Biochemist: Which surface does this nanobody cover on its target, a Fru-family PTS system IIA component from Calditrichota?

Target: MQLTDLLTEKHILIPLKCKTRDECIKELIGAIEKEGLIADPAKAFEAILEREKLMTTGVGNGIAIPHCKHSSCPNFAVAMGVHPEGVDFDSIDKKKVHLVFLLVGPENNPSLHIKLLSRISRLMSNEELREQLMECSSPEEAHELLKEEESYYFELE

Starting nanobody: QVQLVESGGGLVQPGGSLRLSCAASGSINDDYVVGWYRQAPGEQRESVASMIGGRFLDYADSVKGRFTISRDNAKNTVALQMNSLKPEDTAVYYCHALDLRGRRSTDYWGQGTQVTVSS

A model of the two together, with the target as the first chain:
């Protein structure tokens, strides 16, 4: 399976409307929750915030990857959003975040969890792809860009 | 080709500290996932800590706040600082690197170093 099999058009928000880090995480959880993929959204939110407080997932280049492993997330789910103005994630490079990914999943498959985080990081290392995503006008356009770029990579499982 | 060699394991009392080090024979850069796994007798190998792209850190819940993964690019090494050790941390610890540069991933594993937490 591929990241873009989980990160569907319904899980892509353009634009993100949040004004703070915590609001962005809630907005992305909401997209996944609408699809019935999270058993307990409040517990998922708490788990993600607890992880974020230990060390920012604002990894530079305008990217953040809030995530958790929790029993309330029995299956892997991925969402993302584009924030044209940028949001403060206390990023390691001290810059605002414009592309936010959310990853949730079960505690019993840490290998796939790491592989999904790694795929997101690898795709986002491509500056041209980041610029193209910032210019997308629809979730469908963003999904096609990500799917085309991911087609050059091995399947995660 | 990358070869990984762990060091720093040993016997330590509960509440003690150890620092594991993993030396790589090939250049490990930001295109690798580097990390530590552990395996106790009769159990499956489990992820302990990972550093993705040189920036993104992921820890097992059982070690959060006690263990710290770090990287020294000048020495081409990956370290695991282990504080407040508990008997349940007893395991063989393996250094791991995952090469993400191609259309196929490649896993590299060290031979392992024993950590024993016992009074």

Structural biologist: A patch of helices, loops and strand. Numbering each chain sequentially, CDR2 lies by the target's Val59, His67 and Leu117, and CDR3 reaches its Tyr152 and Phe154. Every structure here, and every gain, loss or tie, is computed rather than measured.

Biochemist: The first mutant has Asp58Glu and Thr106Ile. In CDR2, Asp58 hydrogen-bonds to the target's His67 and pairs with Lys69; Thr106, in CDR3, has no lasting contact.

Structural biologist: The modelled interaction gets stronger, making this the template for further substitutions. Glu58 keeps the His67 bond, pairs with Arg51 instead and touches Leu117. Longer reach probably helps, though Ile106, also without lasting contact, could contribute.

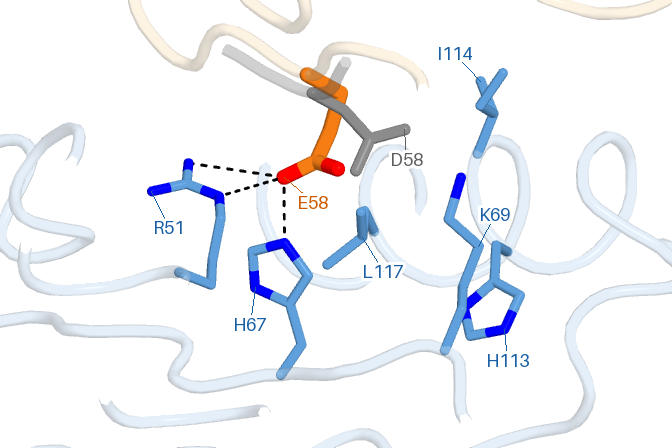
Asp58Glu near Arg51, His67 and Lys69, with the old side chain gray, the new orange and target residues blue. In every panel, a dashed line is a polar contact in that particular model; the text counts only contacts that most of the models share.

Biochemist: What about Arg103Tyr with Ser105Arg? Both CDR3 residues only graze the target's Phe154.

Structural biologist: That ranks lower. The mutant cannot be placed reliably, so contacts offer no explanation.

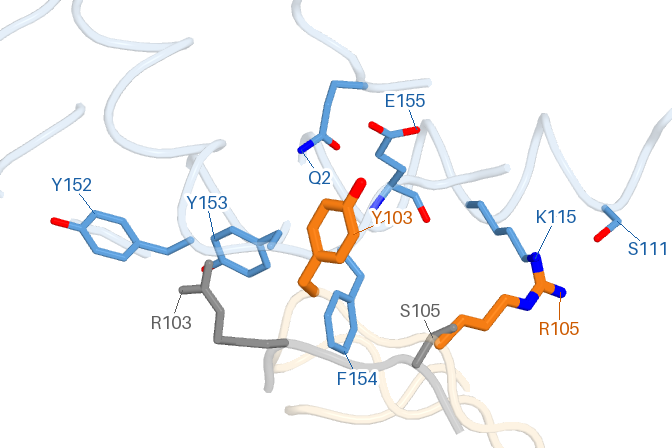
Arg103Tyr and Ser105Arg near Tyr152 and Phe154, overlaid on the template's pose.

Biochemist: And Arg55Lys with Tyr59Lys, in CDR2? Arg55 brushes the target's Val59 and Ile92; the binder's Tyr59 touches nothing consistently.

Structural biologist: The modelled interaction weakens. The pose is uncertain, and either lysine could be responsible.

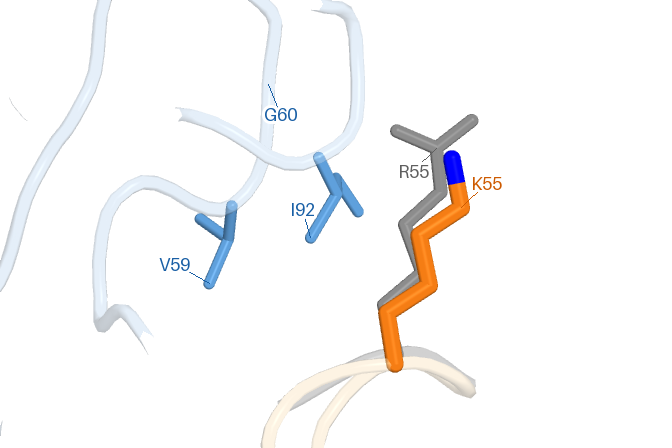
Arg55Lys beside Val59 and Ile92.

Biochemist: Phe56, in CDR2, nestles against the target's Thr57, Val59, Ile65, His67 and Leu117, while Ser105 skims Phe154. How do Phe56Tyr and Ser105Asp fare?

Structural biologist: They rank lower, with no dependable pose. A hydroxyl may suit that largely nonpolar pocket poorly, but the added aspartate confounds this.

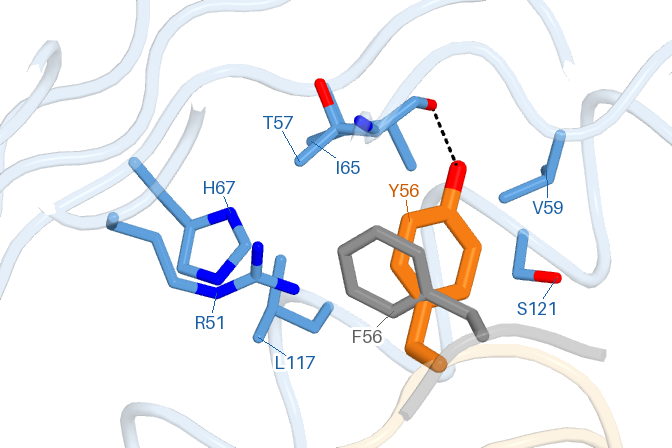
Phe56Tyr among Val59, Ile65, His67 and Leu117.

Biochemist: Take Glu58Asp with Arg104Gly. Glu58 engages the target's Arg51, His67 and Leu117; Arg104, in CDR3, just reaches Phe154.

Structural biologist: The modelled interaction is weaker and the placement unclear. This pair cannot separate shortening the acid from losing the arginine.

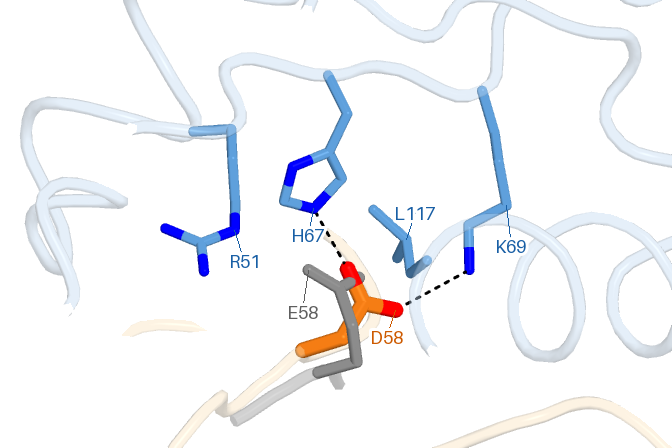
Glu58Asp near Arg51 and His67.

Biochemist: Then Glu58Asp alone, changing only the residue that meets Arg51 and His67?

Structural biologist: It also ranks lower, without a trustworthy pose. The charge is unchanged, so glutamate's extra methylene seems to matter, perhaps by letting it reach both target residues.

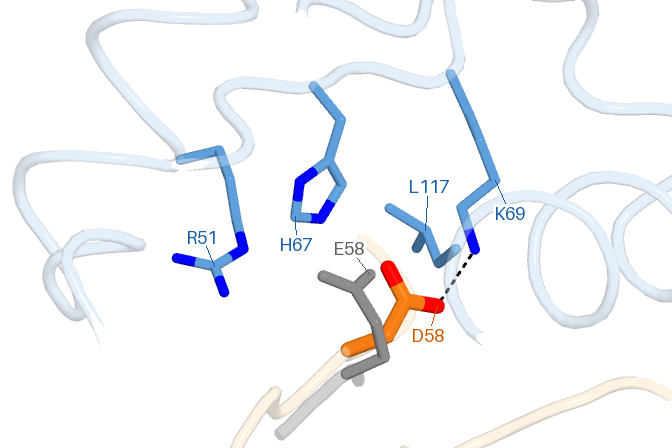
Glu58Asp with Arg51, His67, Lys69 and Leu117.

Biochemist: Suppose Phe56Pro accompanies Arg104Gly, changing the ring by the target's Val59 and His67 and the arginine skirting Phe154.

Structural biologist: A weaker modelled interaction results, with no convincing placement. Proline removes the aromatic ring and constrains the backbone, plausibly harming CDR2, although the glycine may matter too.

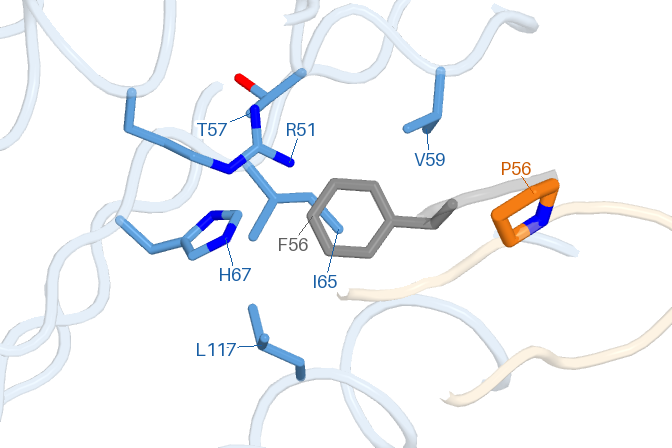
Phe56Pro near Val59, His67 and Leu117.

Biochemist: What does Ser105Gly do, given the serine's marginal contact with the target's Phe154?

Structural biologist: It ranks higher and becomes the template. Gly105 still only grazes Phe154, but the binder's Arg103 gains a hydrogen bond to the backbone of target Ser151. Glycine's flexibility may let CDR3 settle better.

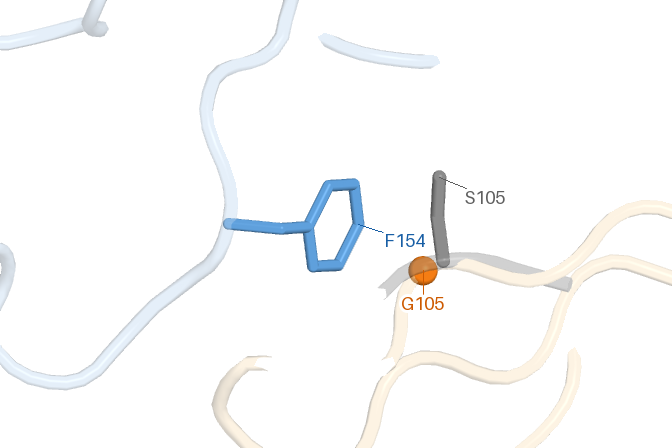
Ser105Gly beside Phe154.

Biochemist: How about Gly53Phe with Leu100Tyr? Gly53, in CDR2, lacks a steady partner; Leu100, in CDR3, rests on the target's Ser118.

Structural biologist: The modelled interaction gets much stronger, and both substitutions enter the template. Phe53 covers the target's Ser118, Ser121 and Arg122. Tyr100 hydrogen-bonds to Arg119 and lies against Arg122, Tyr153 and Phe154, although the binder's Gly102 loses its backbone bond to Phe154. Both rings probably bury more surface, but their shares cannot be separated.

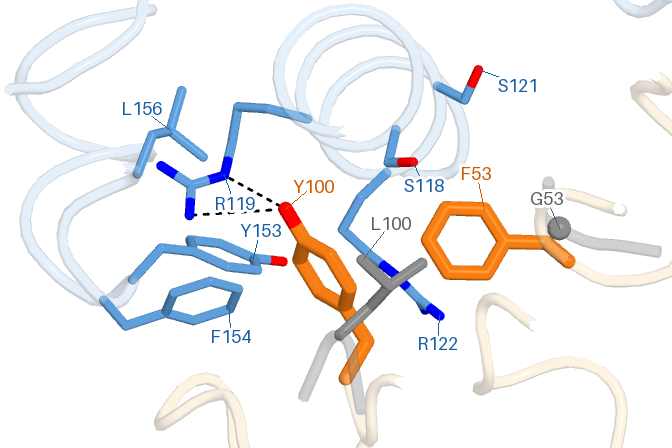
Gly53Phe and Leu100Tyr around Ser118, Arg119, Arg122 and Phe154.

Biochemist: And Phe53Trp with Gly105Asn? Phe53 sits on that Ser118 helix, and Gly105 hardly meets Phe154.

Structural biologist: This ranks far lower. Trp53 keeps Ser121 but trades Ser118 and Arg122 for Val59 and Ser125. Asn105 makes only glancing contacts, and the binder's Tyr100 loses its Arg119 bond. The larger ring may fit poorly, or CDR3 may miss its glycine.

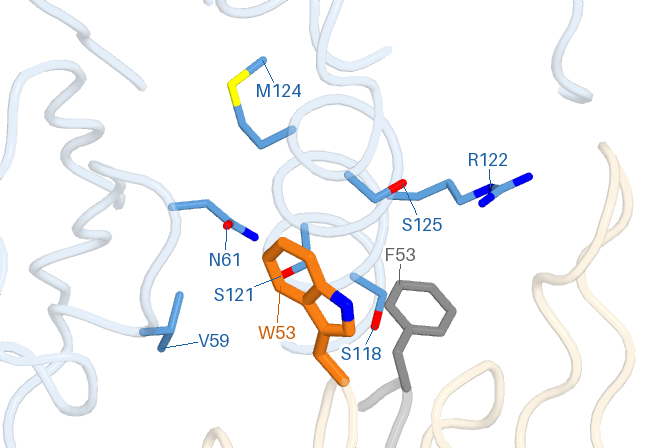
Phe53Trp near Val59, Ser121, Arg122 and Ser125.

Biochemist: Ile52, in CDR2, leans on the target's Leu117 and Ser118. What happens with Ile52Gly?

Structural biologist: The modelled interaction weakens. Gly52 scarcely reaches Ile114 and Ser118. Despite some new contacts elsewhere, the binder's Asp31 loses its salt bridge to Arg122, and Arg55 its bond to the Val59 backbone. Isoleucine's bulk probably helps seat the loop.

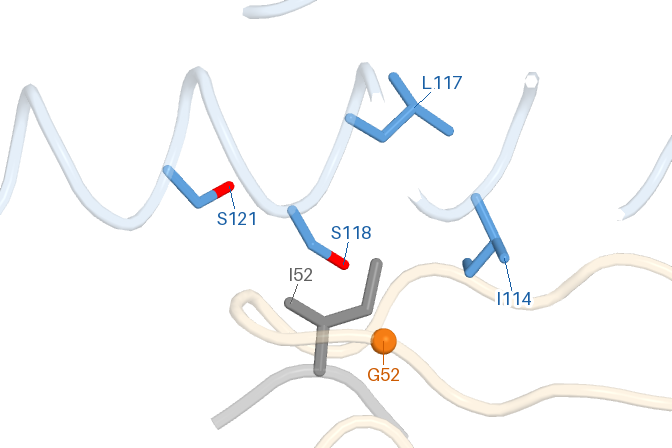
Ile52Gly beside Ile114, Leu117 and Ser118.

Biochemist: Consider Ser50Asn with Leu100's replacement changed again, Tyr100Arg. Ser50, in CDR2, touches the target's Ile114; Tyr100 engages Arg119, Arg122, Tyr153 and Phe154.

Structural biologist: The mutant ranks far lower and has no reliable pose. A positive charge beside two target arginines may be repelled, though Asn50 could also crowd Ile114.

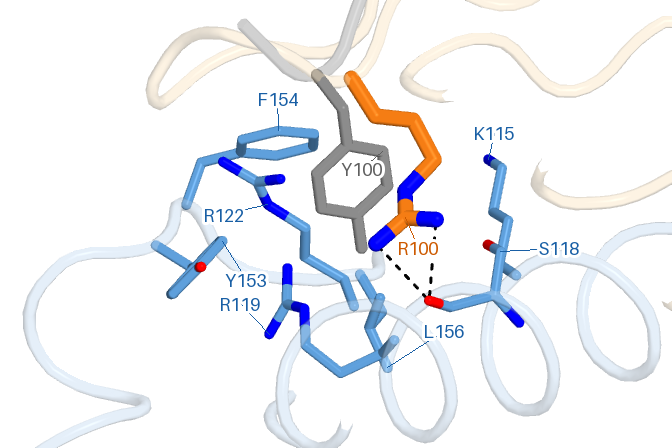
Tyr100Arg near Arg119, Arg122 and Phe154.

Biochemist: What of Asp31Thr with Arg103Lys? Asp31, in CDR1, pairs with the target's Arg122. Arg103 now pairs with Glu149, lies along Tyr152 and Tyr153, and bonds backbone to backbone with Phe154.

Structural biologist: The modelled interaction gets much weaker. The binder shifts: Thr31 has no stable partner, Lys103 pairs with Glu128, and Phe53 leaves Ser118 and Arg122. The original salt bridges may hold the orientation, but neither is tested alone.

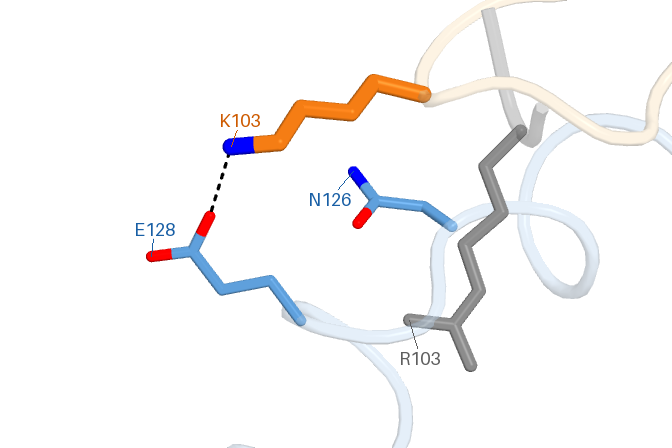
Arg103Lys near Asn126 and Glu128, with the template overlaid on the mutant's pose.

Biochemist: And Phe56Pro with Glu58Asp? Both original residues meet the target's His67, with Phe56 also on Val59 and Glu58 on Arg51.

Structural biologist: They rank far lower, leaving the placement unresolved. That fits the earlier result for aspartate alone; proline's share is unknown.

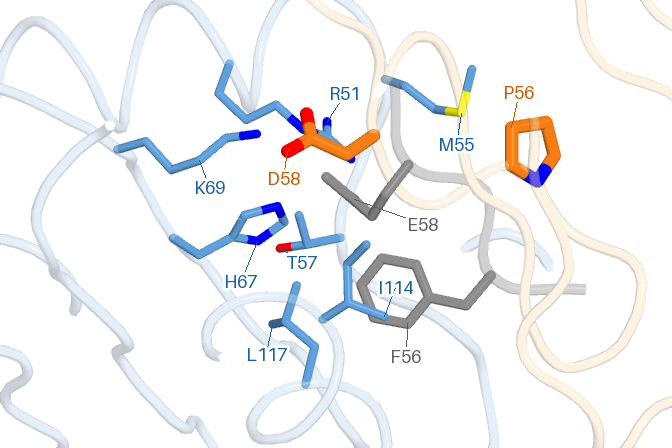
Phe56Pro and Glu58Asp around Arg51, Thr57 and His67.

Biochemist: How does Phe53Tyr do with Arg103Met? Phe53 covers the target's Ser118, Ser121 and Arg122, while Arg103 pairs with Glu149.

Structural biologist: The modelled interaction is much weaker, and no credible pose emerges. Methionine cannot form that salt bridge, but the tyrosine may also cost something.

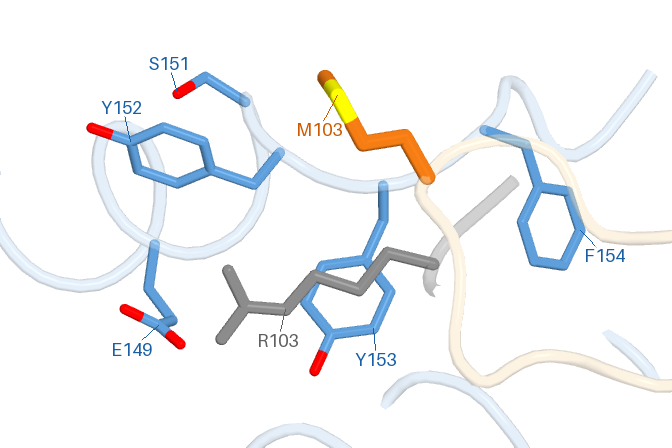
Arg103Met near Glu149 and Tyr152, overlaid on the template's pose.

Biochemist: And Phe53Tyr, on that same helix, with Leu57Gln? Leu57, in CDR2, contacts the target's Met55.

Structural biologist: That mutant ranks far lower. Tyr53 retains only Ser121, Gln57 merely brushes Arg51, and the binder's Tyr100 loses its Arg119 bond. Added polarity at either position may disrupt the packing.

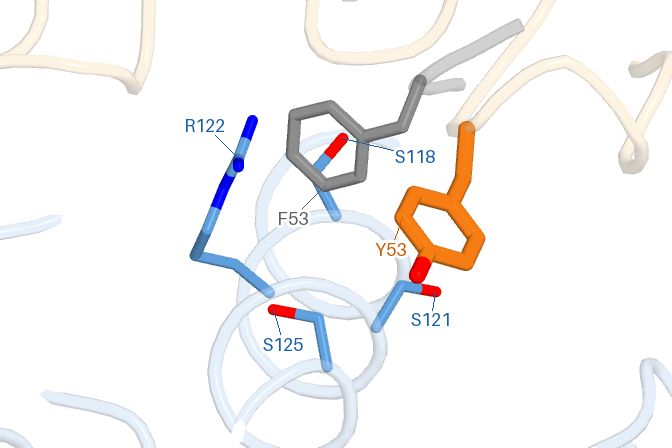
Phe53Tyr beside Ser118, Ser121 and Arg122.

Biochemist: What about Phe56Val alone, replacing the ring against the target's Thr57, Val59, Ile65 and His67?

Structural biologist: The modelled interaction gets weaker. Val56 touches Met55 instead, and the binder's Ile52 and Phe53 both lose Ser118. Valine is hydrophobic but probably too small to fill the pocket.

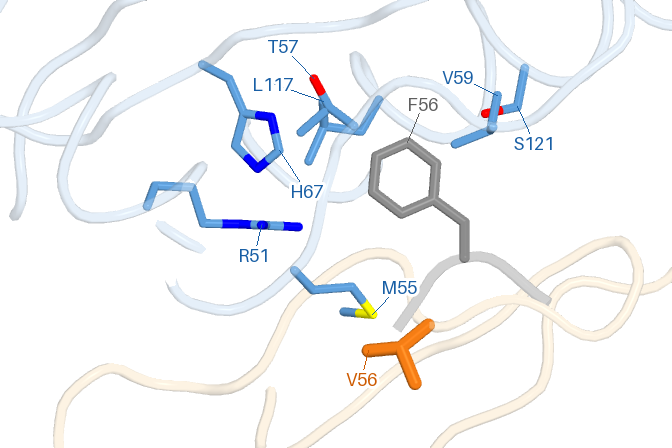
Phe56Val near Met55, Val59 and His67.

Biochemist: Which design comes out best?

Structural biologist: The template carrying Gly53Phe, Asp58Glu, Leu100Tyr, Ser105Gly and Thr106Ile. It ranks far above the start, with a moderately confident predicted interface.

Final nanobody: QVQLVESGGGLVQPGGSLRLSCAASGSINDDYVVGWYRQAPGEQRESVASMIFGRFLEYADSVKGRFTISRDNAKNTVALQMNSLKPEDTAVYYCHALDYRGRRGIDYWGQGTQVTVSS

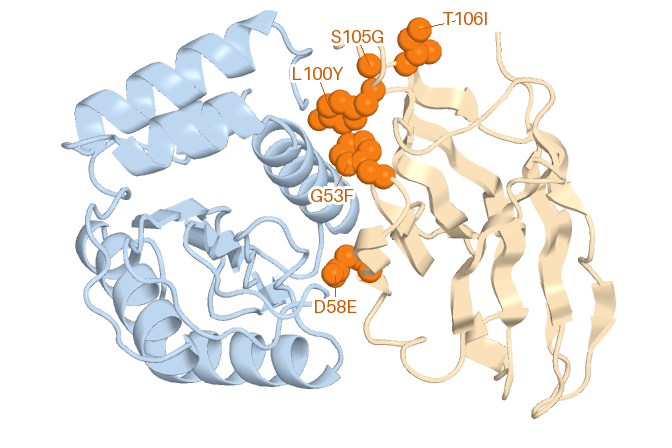
The final complex, with the target pale blue, the binder pale orange and changed side chains as orange spheres.

Biochemist: So what does this target want from a binder?

Structural biologist: Single substitutions give the clearest lessons. The predictions favor phenylalanine at binder position 56 for the pocket by Val59 and His67, glutamate at 58 to reach Arg51 and His67, isoleucine at 52 against Leu117, and glycine at 105.

On evidence from paired substitutions, they also favor Phe53 and Tyr100 around the target's Arg122 helix, nonpolar Leu57 against Met55, and complementary charges, with the binder's Asp31 facing Arg122 and its Arg103 facing Glu149. They argue against shrinking positions 52, 56 or 58 and, more tentatively, against larger or more polar rings at 53 and a positive charge at 100.